# Tuning a minibinder against a halobacterial monooxygenase

The target is an antibiotic biosynthesis monooxygenase from Halobacteria.

Target sequence: MIVLHASFPIKPEKREQAIELTDDLVEGSNQEDGTIEYRATVDLQDENVIRFIERYEDAEALEAHTQTDHYQAFGEHLPDLLDGEPEVLRFDVESMEALDV

Starting minibinder: SEFKKEAKEIVKKVVKAIKEGKDMKEVAKELAKEYGVEISIVKKKGVYFLLIEHPEKKEYLRAFFSKKEGIFMLAQMSEKSAKALKERLKKLQ

This is the structural model for those sequences.
């Protein structure tokens, strides 16, 4: 299982456009067969940072995600949207369990 | 694919050269000639937007990276998406 944690700093004046593109990306990504979870949030400590929490079954699923129209459309707009350097972390996960709280 | 492997090699060489302080446009020009491809690169706010094109094979790859994070986005593209990205990169120059 592959987990991605990503952060994208967005130009304040492009924030509304970036959210719209993010909504399309999230909707399309959750319809992909190999995508377990695809979620976007706004960072509470910086409203101009969009964060992604993503889970894929395997490397083939992640590769298939990068070939989708919604993924490619998001990337096409990034040069106009970004206000700094993104961070993308990949975790190769052997197991995951929900904790009893 | 053979193009995807070569394009990834190009991306690694560009990233290394930029970290070594070489000129991004000169490096791109030299690698484009060496590999027989077209290379577009634009820098904005510490981010490098790289597009590698093989028009004859209709194969395209993008790589976005920074010196701090490294490569944060890398994928082959459709011809339609590559053309759209190229137009956006031209407007940023």
């Amino acid at each position: 299982m592959i987990v991605l944690h990503a952060s994208f700093p967005i130009k304040p004046e492009k924030r509304e456009q970036a959210i719209e593109l993010t909504d399309d990306l999230v909707e399309g990504s959750n319809q992909e067969d190999g995508t377990i979870e695809y979620r976007a949030t706004v960072d509470l400590q910086d409203e101009n940072v969009i964060r992604f929490i993503e889970r894929y079954e395997d490397a083939e699923a992640l590769e298939a995600h990068t070939q989708t129209d919604h993924y490619q459309a998001f990337g096409e707009h990034l040069p106009d949207l970004l206000d700094g350097e993104p961070e993308v972390l990949r975790f190769d996960v052997e197991s995951m369990e929900a904790l009893d709280v | 694919s053979e193009f995807k492997k070569e394009a990834k090699e190009i991306v690694k060489k560009v990233v290394k050269a930029i970290k070594e302080g070489k000129d991004m446009k000169e490096v791109a020009k030299e690698l484009a000639k060496e590999y027989g491809v077209e290379i577009s690169i634009v820098k904005k706010k510490g981010v490098y937007f790289l597009l590698i094109e093989h028009p004859e094979k209709k194969e395209y790859l993008r790589a976005f990276f920074s010196k701090k994070e490294g490569i944060f986005m890398l994928a082959q593209m459709s011809e339609k998406s590559a053309k759209a990205l190229k137009e956006r990169l031209k407007k940023l120059q």

All structures and mutation effects here come from computational prediction, not from measurement.

## Mutant 1

The binder changes F to M at position 49 and Q to H at position 76, both in strands. F49 rests on target P79 and L82, while Q76 hydrogen-bonds through its backbone to target Q67 and Q72.

This mutant should bind far less avidly than the starting design, which remains the template. No reliable complex emerges, so contacts cannot explain the loss.

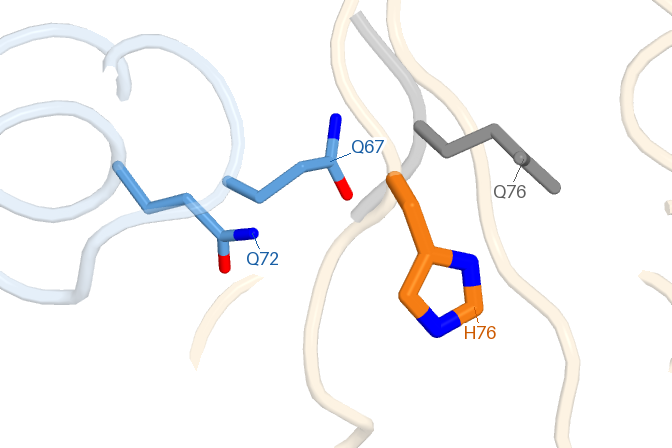
Q to H at position 76 near target Q67 and Q72, with the old side chain gray, the new one orange and target residues blue. In every panel, a dashed line is a polar contact in that particular model; some don't hold up in repeat predictions, and the text doesn't count them.

## Mutant 2

The mutations are V to Q at position 47, R to V at 62 and L to Y at 92. On the target, V47 touches L82 and E85, R62 bonds to the backbone of Y71 and Q72, and L92 meets P79.

The predicted verdict is strongly detrimental, with no convincing binding mode. Disturbed nonpolar packing is one possible cause.

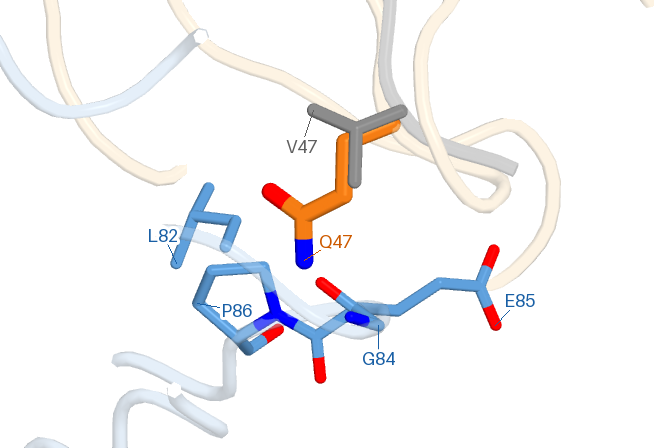
V to Q at position 47, overlaid on the template's pose beside target L82 and E85.

## Mutant 3

One binder loop takes K to R at position 67 and E to D at 69. K67 grazes target E85, and E69 lies against the similarly charged target E87.

The binder ends up binding worse in the prediction. R67 makes no lasting contact, and D69 sits near both target E85 and E87, suggesting added repulsion.

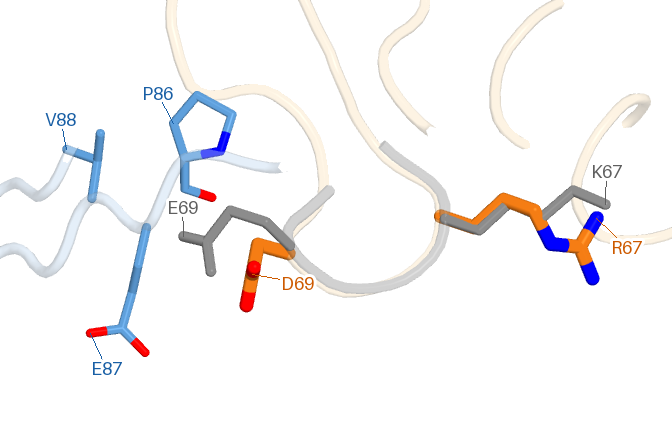
E to D at position 69 and K to R at 67, with target P86, E87 and V88.

## Mutant 4

Next come G to H at position 46, R to K at 88 and L to W at 92. Loop residue G46 skims target E85. From the binder's third helix, R88 engages target E76, H77 and D80, and L92 touches target P79.

Predicted binding verdict: much worsened. H46 leans on target E85 and W92 still meets P79, but K88 loses target H77. Lysine may be unable to reproduce arginine's branched bonding network, though the other mutations could contribute.

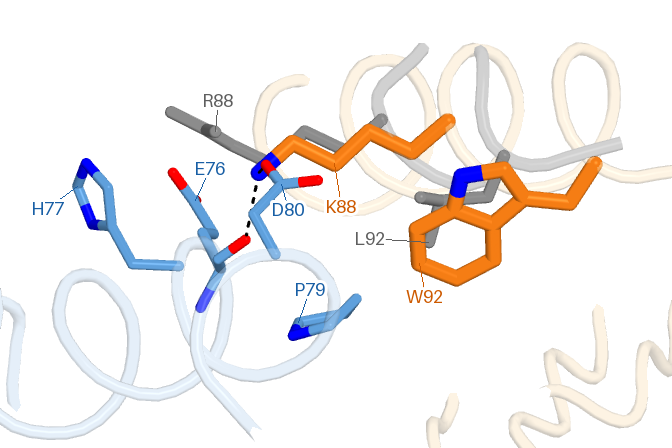
R to K at position 88 and L to W at 92, facing target E76, H77, P79 and D80.

## Mutant 5

The strands receive R to S at position 62, A to P at 75 and Q to N at 76. R62 and Q76 both hydrogen-bond with target Q72, among other partners, and A75 brushes target T66, Q67 and Y71.

The expected effect on affinity is severely detrimental. The binder finds no dependable placement, perhaps because proline at 75 removes a backbone hydrogen-bond donor and distorts the strand.

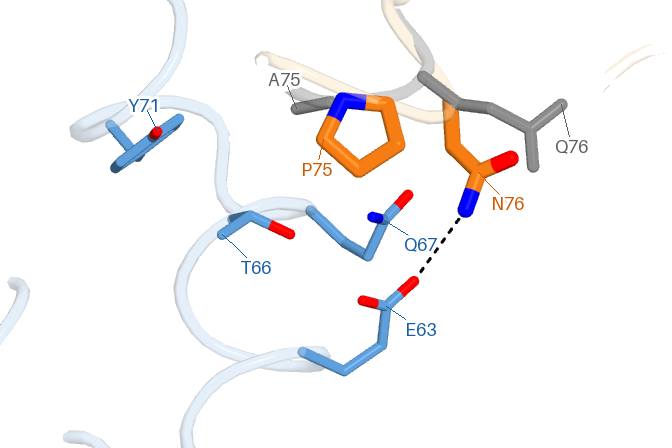
Q to N at position 76 and A to P at 75, near target T66, Q67 and Y71.

## Mutant 6

This pair is G to R at position 46 and V to Y at 47. G46 scarcely reaches target E85, while V47 sits against target L82 and E85.

The mutant should bind much less avidly than the template. Its position is uncertain, so crowding by the larger side chains is only a guess.

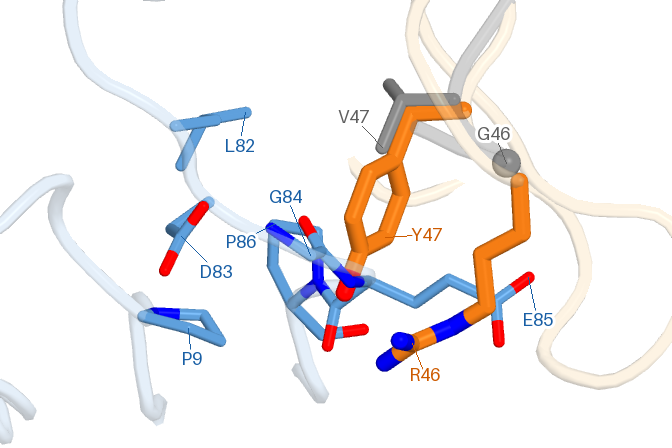
V to Y at position 47 and G to R at 46, overlaid on the template's pose near target L82, D83 and E85.

## Mutant 7

Here the binder changes F to H at position 64 and M to Q at 77. Strand residue F64 covers target G75 and L78, and loop residue M77 lightly touches target Q72.

The computed verdict is strongly detrimental. Q77 settles against target Q72, but H64 only grazes target G75 and P79. This nonpolar patch probably suits phenylalanine better than a smaller, polar ring.

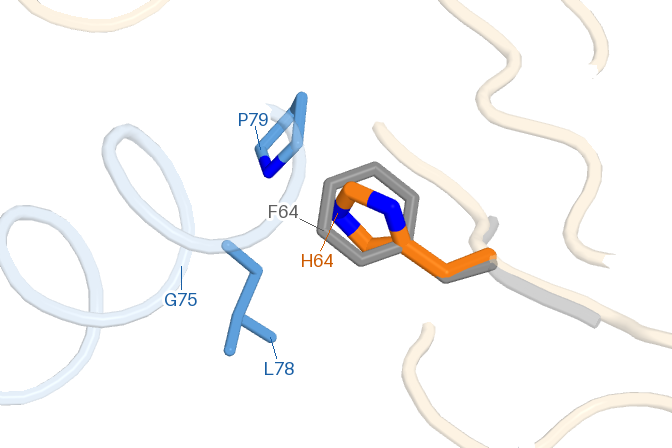
F to H at position 64, opposite target G75, L78 and P79.

## Mutant 8

The mutations are Q to P at position 76 and S to H at 81. The Q76 backbone bonds to target Q67 and Q72, and S81, in the third helix, bonds to target Q72 and E76.

The binder ends up with far better predicted binding, and this becomes the template. P76 keeps the backbone bonds and may stiffen the strand. H81 bonds to target D69 and E76 while resting on Q72 and A73. Nearby, binder K80 gains a salt bridge to target D69, and binder L85 meets target E76. The helix seems better seated, though neither mutation can take sole credit.

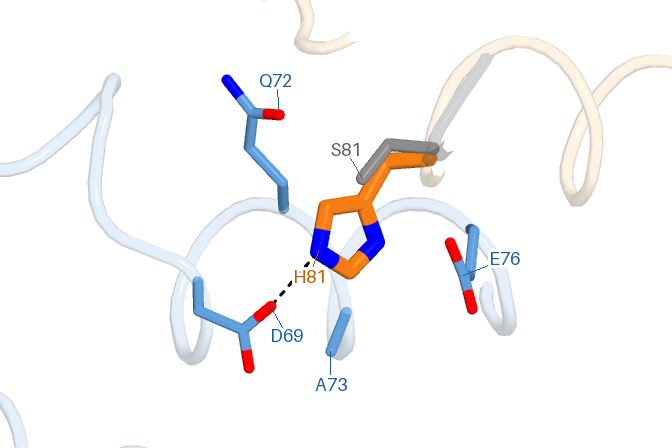
S to H at position 81, among target D69, Q72, A73 and E76.

## Mutant 9

The new template takes F to L at position 49 and L to K at 85. F49 contacts target L78, P79 and L82, and L85 lies against target E76.

Modelled binding verdict: sharply worsened, with no trustworthy complex. Lysine might seem a match for target E76, but lost hydrophobic packing at either position could outweigh that attraction.

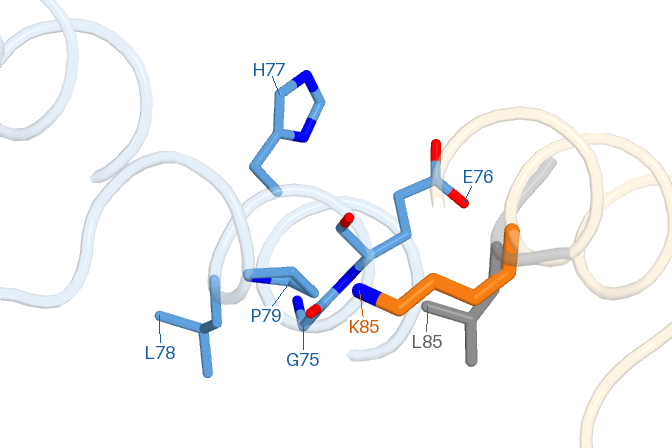
L to K at position 85, overlaid on the template's pose near target E76 and P79.

## Mutant 10

This mutant combines R to F at position 62, S to T at 66 and P to L at 76. R62 bonds to the target's Q72 backbone and touches G75, S66 bonds to target E85, and P76 to target Q67 and Q72.

The predicted effect on affinity is detrimental. F62 and T66 keep their packing but lose their hydrogen bonds, and L76 lets go of target Q67. Any of these losses might be responsible.

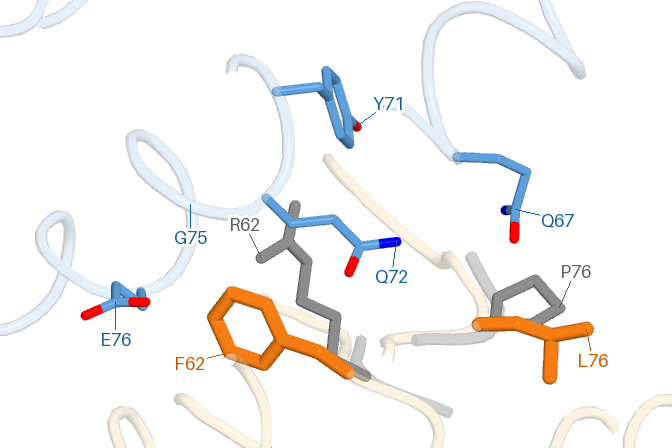
P to L at position 76 and R to F at 62, with target Q67, Q72 and G75.

## Mutant 11

The changes are K to H at position 4, K to S at 67 and F to Y at 72. K4 forms a salt bridge with target E63, K67 skims target E85, and strand residue F72 nestles among target F8, L82, P86 and V88.

This mutant should bind far less avidly than the template. H4 and S67 have no stable partners, and Y72 loses target F8 and L82. Its hydroxyl may fit poorly in this greasy patch, and the missing salt bridge could also matter.

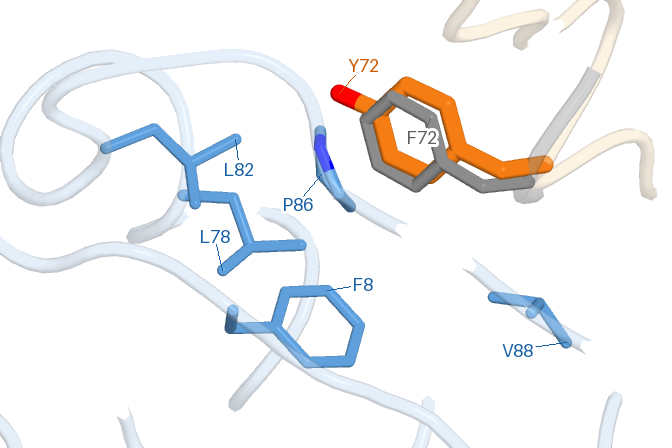
F to Y at position 72, beside target F8, L82, P86 and V88.

## Mutant 12

F to L at position 49 returns, now with E to N at 69. F49 spans target L78, P79 and L82, while E69 touches target P86 and E87.

The predicted verdict is detrimental. N69 sheds the charge conflict and bonds to the target backbone at E85 and P86, but L49 retains only target P79. The shorter reach of leucine probably costs more than the loop gains.

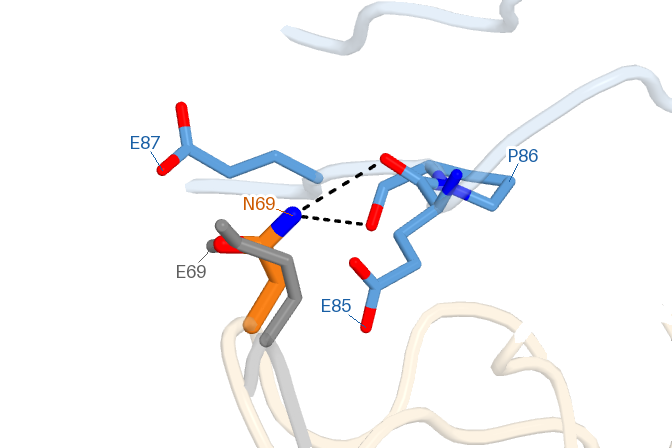
E to N at position 69, alongside target E85, P86 and E87.

## Mutant 13

The binder takes F to L at position 72, S to L at 78 and L to H at 85. F72 covers the patch around target F8, the S78 backbone bonds to target Q72, and L85 touches target E76.

It ends up binding much worse in the model. L78 keeps the backbone bond, but L72 holds only target P86, and H85 makes glancing contact. Thinner hydrophobic packing is a likely cause.

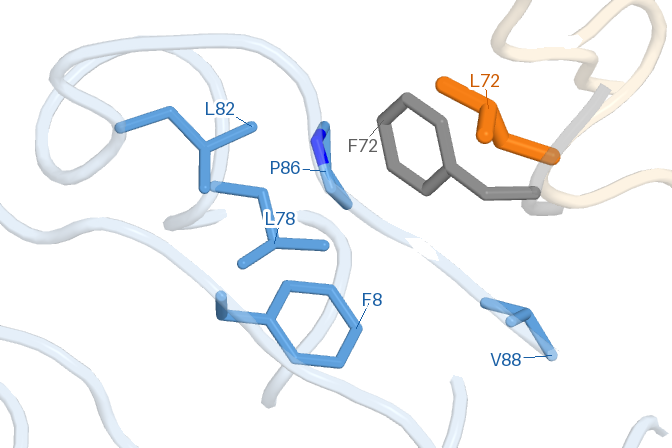
F to L at position 72, with target F8, L82, P86 and V88.

## Mutant 14

Next are M to I at position 73 and L to V at 92. Strand residue M73 lies across target Y71, G75 and L78, and L92 meets target P79.

Computed binding verdict: greatly worsened. V92 touches target P79 and D80, but I73 hardly reaches target Y71 and L78. Branched isoleucine apparently cannot follow the surface as long, flexible methionine does, although the change is not tested alone.

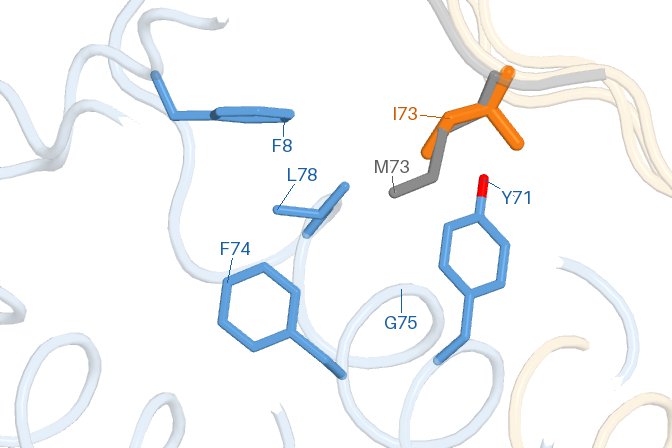
M to I at position 73, facing target Y71, G75 and L78.

## Mutant 15

The third helix changes H to S at position 81 and R to L at 88. H81 bridges target D69 and E76, and R88 bonds to target E76, H77 and D80.

The expected effect on affinity is heavily detrimental. S81 keeps only target E76, and L88 rests on target P79 and D80 without polar bonds. The helix probably depends on those bonds to grip this acidic surface.

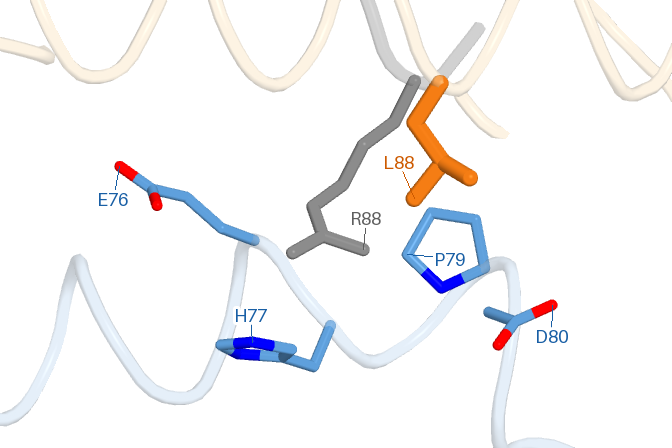
R to L at position 88, near target E76, H77, P79 and D80.

## Mutant 16

Two loops change, with E to R at position 69 and S to K at 78. E69 touches target P86 and the like-charged E87, and S78 bonds through its backbone to target Q72.

This mutant should bind more avidly, and it becomes the template. R69 forms a salt bridge with target E87. K78 keeps the backbone bond, reaches the target's Q67 backbone and pairs with target D69. Both mutations place positive charge beside an acid, which plausibly explains their joint gain.

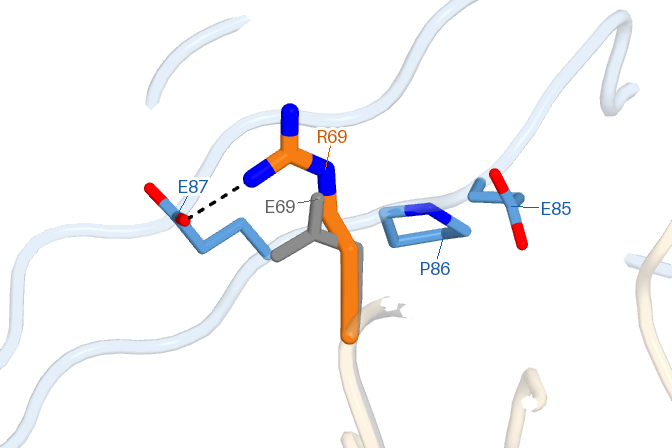
E to R at position 69, beside target E85, P86 and E87.

## Mutant 17

The mutations are P to H at position 76 and H to D at 81. P76 bonds to target Q67 and Q72, and H81 to target D69 and E76.

The modelled verdict is strongly detrimental. H76 preserves the backbone bonds, but D81 puts negative charge near target D69 and E76, and binder K78 loses its hydrogen bonds. Repulsion is the likeliest explanation.

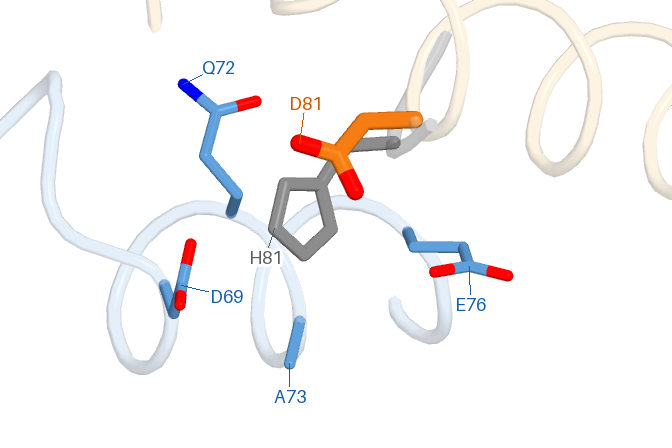
H to D at position 81, among target D69, Q72, A73 and E76.

## Mutant 18

This pair is R to H at position 69 and A to L at 75. R69 touches target E85 and pairs with E87, while A75 just brushes target T66 and Q67.

The binder ends up with worse predicted binding, even though L75 now contacts target T66, Y71 and Q72. H69 offers target E87 a hydrogen bond in place of the salt bridge, so weaker charge attraction may be the cost.

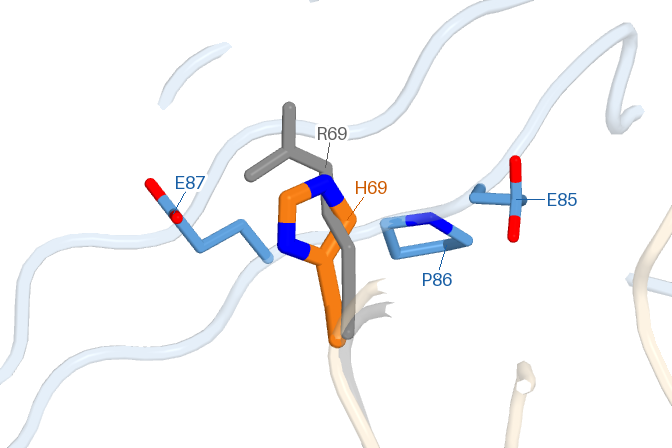
R to H at position 69, with target E85, P86 and E87.

## Mutant 19

The binder takes S to T at position 40, R to F at 62 and E to K at 87. Its S40 and E87 have no consistent target contact, while R62 bonds to the target's Q72 backbone and touches G75.

The predicted effect on affinity is beneficial, and all three mutations are kept. F62 rests against target Y71, while T40 and K87 still lack steady partners. Aromatic packing may help, as may extra positive charge near an acidic target. Since F62 also appears in the weaker-ranked mutant 10, its own contribution is unresolved.

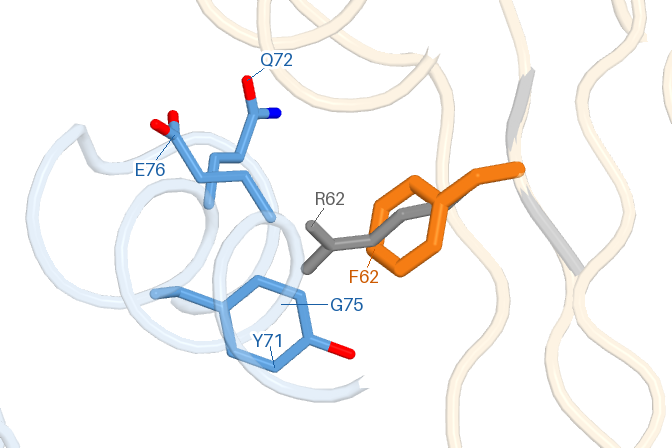
R to F at position 62, near target Y71, Q72 and G75.

## What this target wants

Mutant 19 is the best design overall, with far better predicted binding than the start. It carries T40, F62, R69, P76, K78, H81 and K87.

Final sequence: SEFKKEAKEIVKKVVKAIKEGKDMKEVAKELAKEYGVEITIVKKKGVYFLLIEHPEKKEYLFAFFSKKRGIFMLAPMKEKHAKALKKRLKKLQ

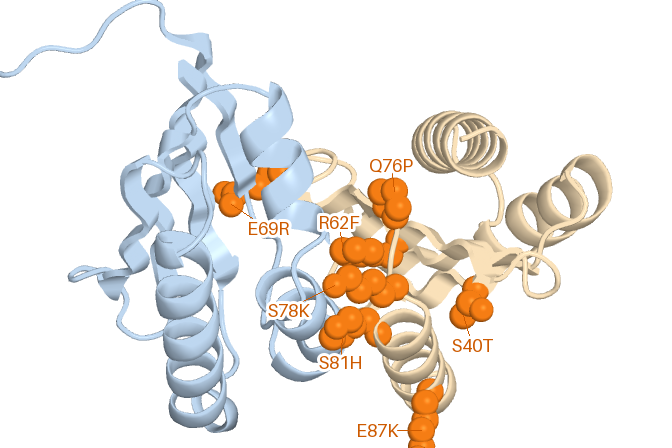
The final complex, with the target pale blue, the binder pale orange and side chains that differ from the start as orange spheres.

The predictions favor large hydrophobic side chains on the binder's strands: F49 against target P79 and L82, F64 against target G75 and L78, F72 in the patch around target F8, and M73 beside target Y71.

Around that center, they favor positive charges and hydrogen-bond donors facing the target's acids. Binder R69 faces target E85 and E87, binder K78 and K80 pair with target D69, binder H81 bridges target D69 and E76, and binder R88 engages target E76, H77 and D80. Binder position 76 bonds through its backbone, and proline appears to suit it.

Because the mutations come in groups, lessons about single positions remain inferences. Still, the predictions argue against shrinking the central hydrophobic residues or making them polar, enlarging binder V47, replacing binder R88, and placing acids at binder positions 69 or 81.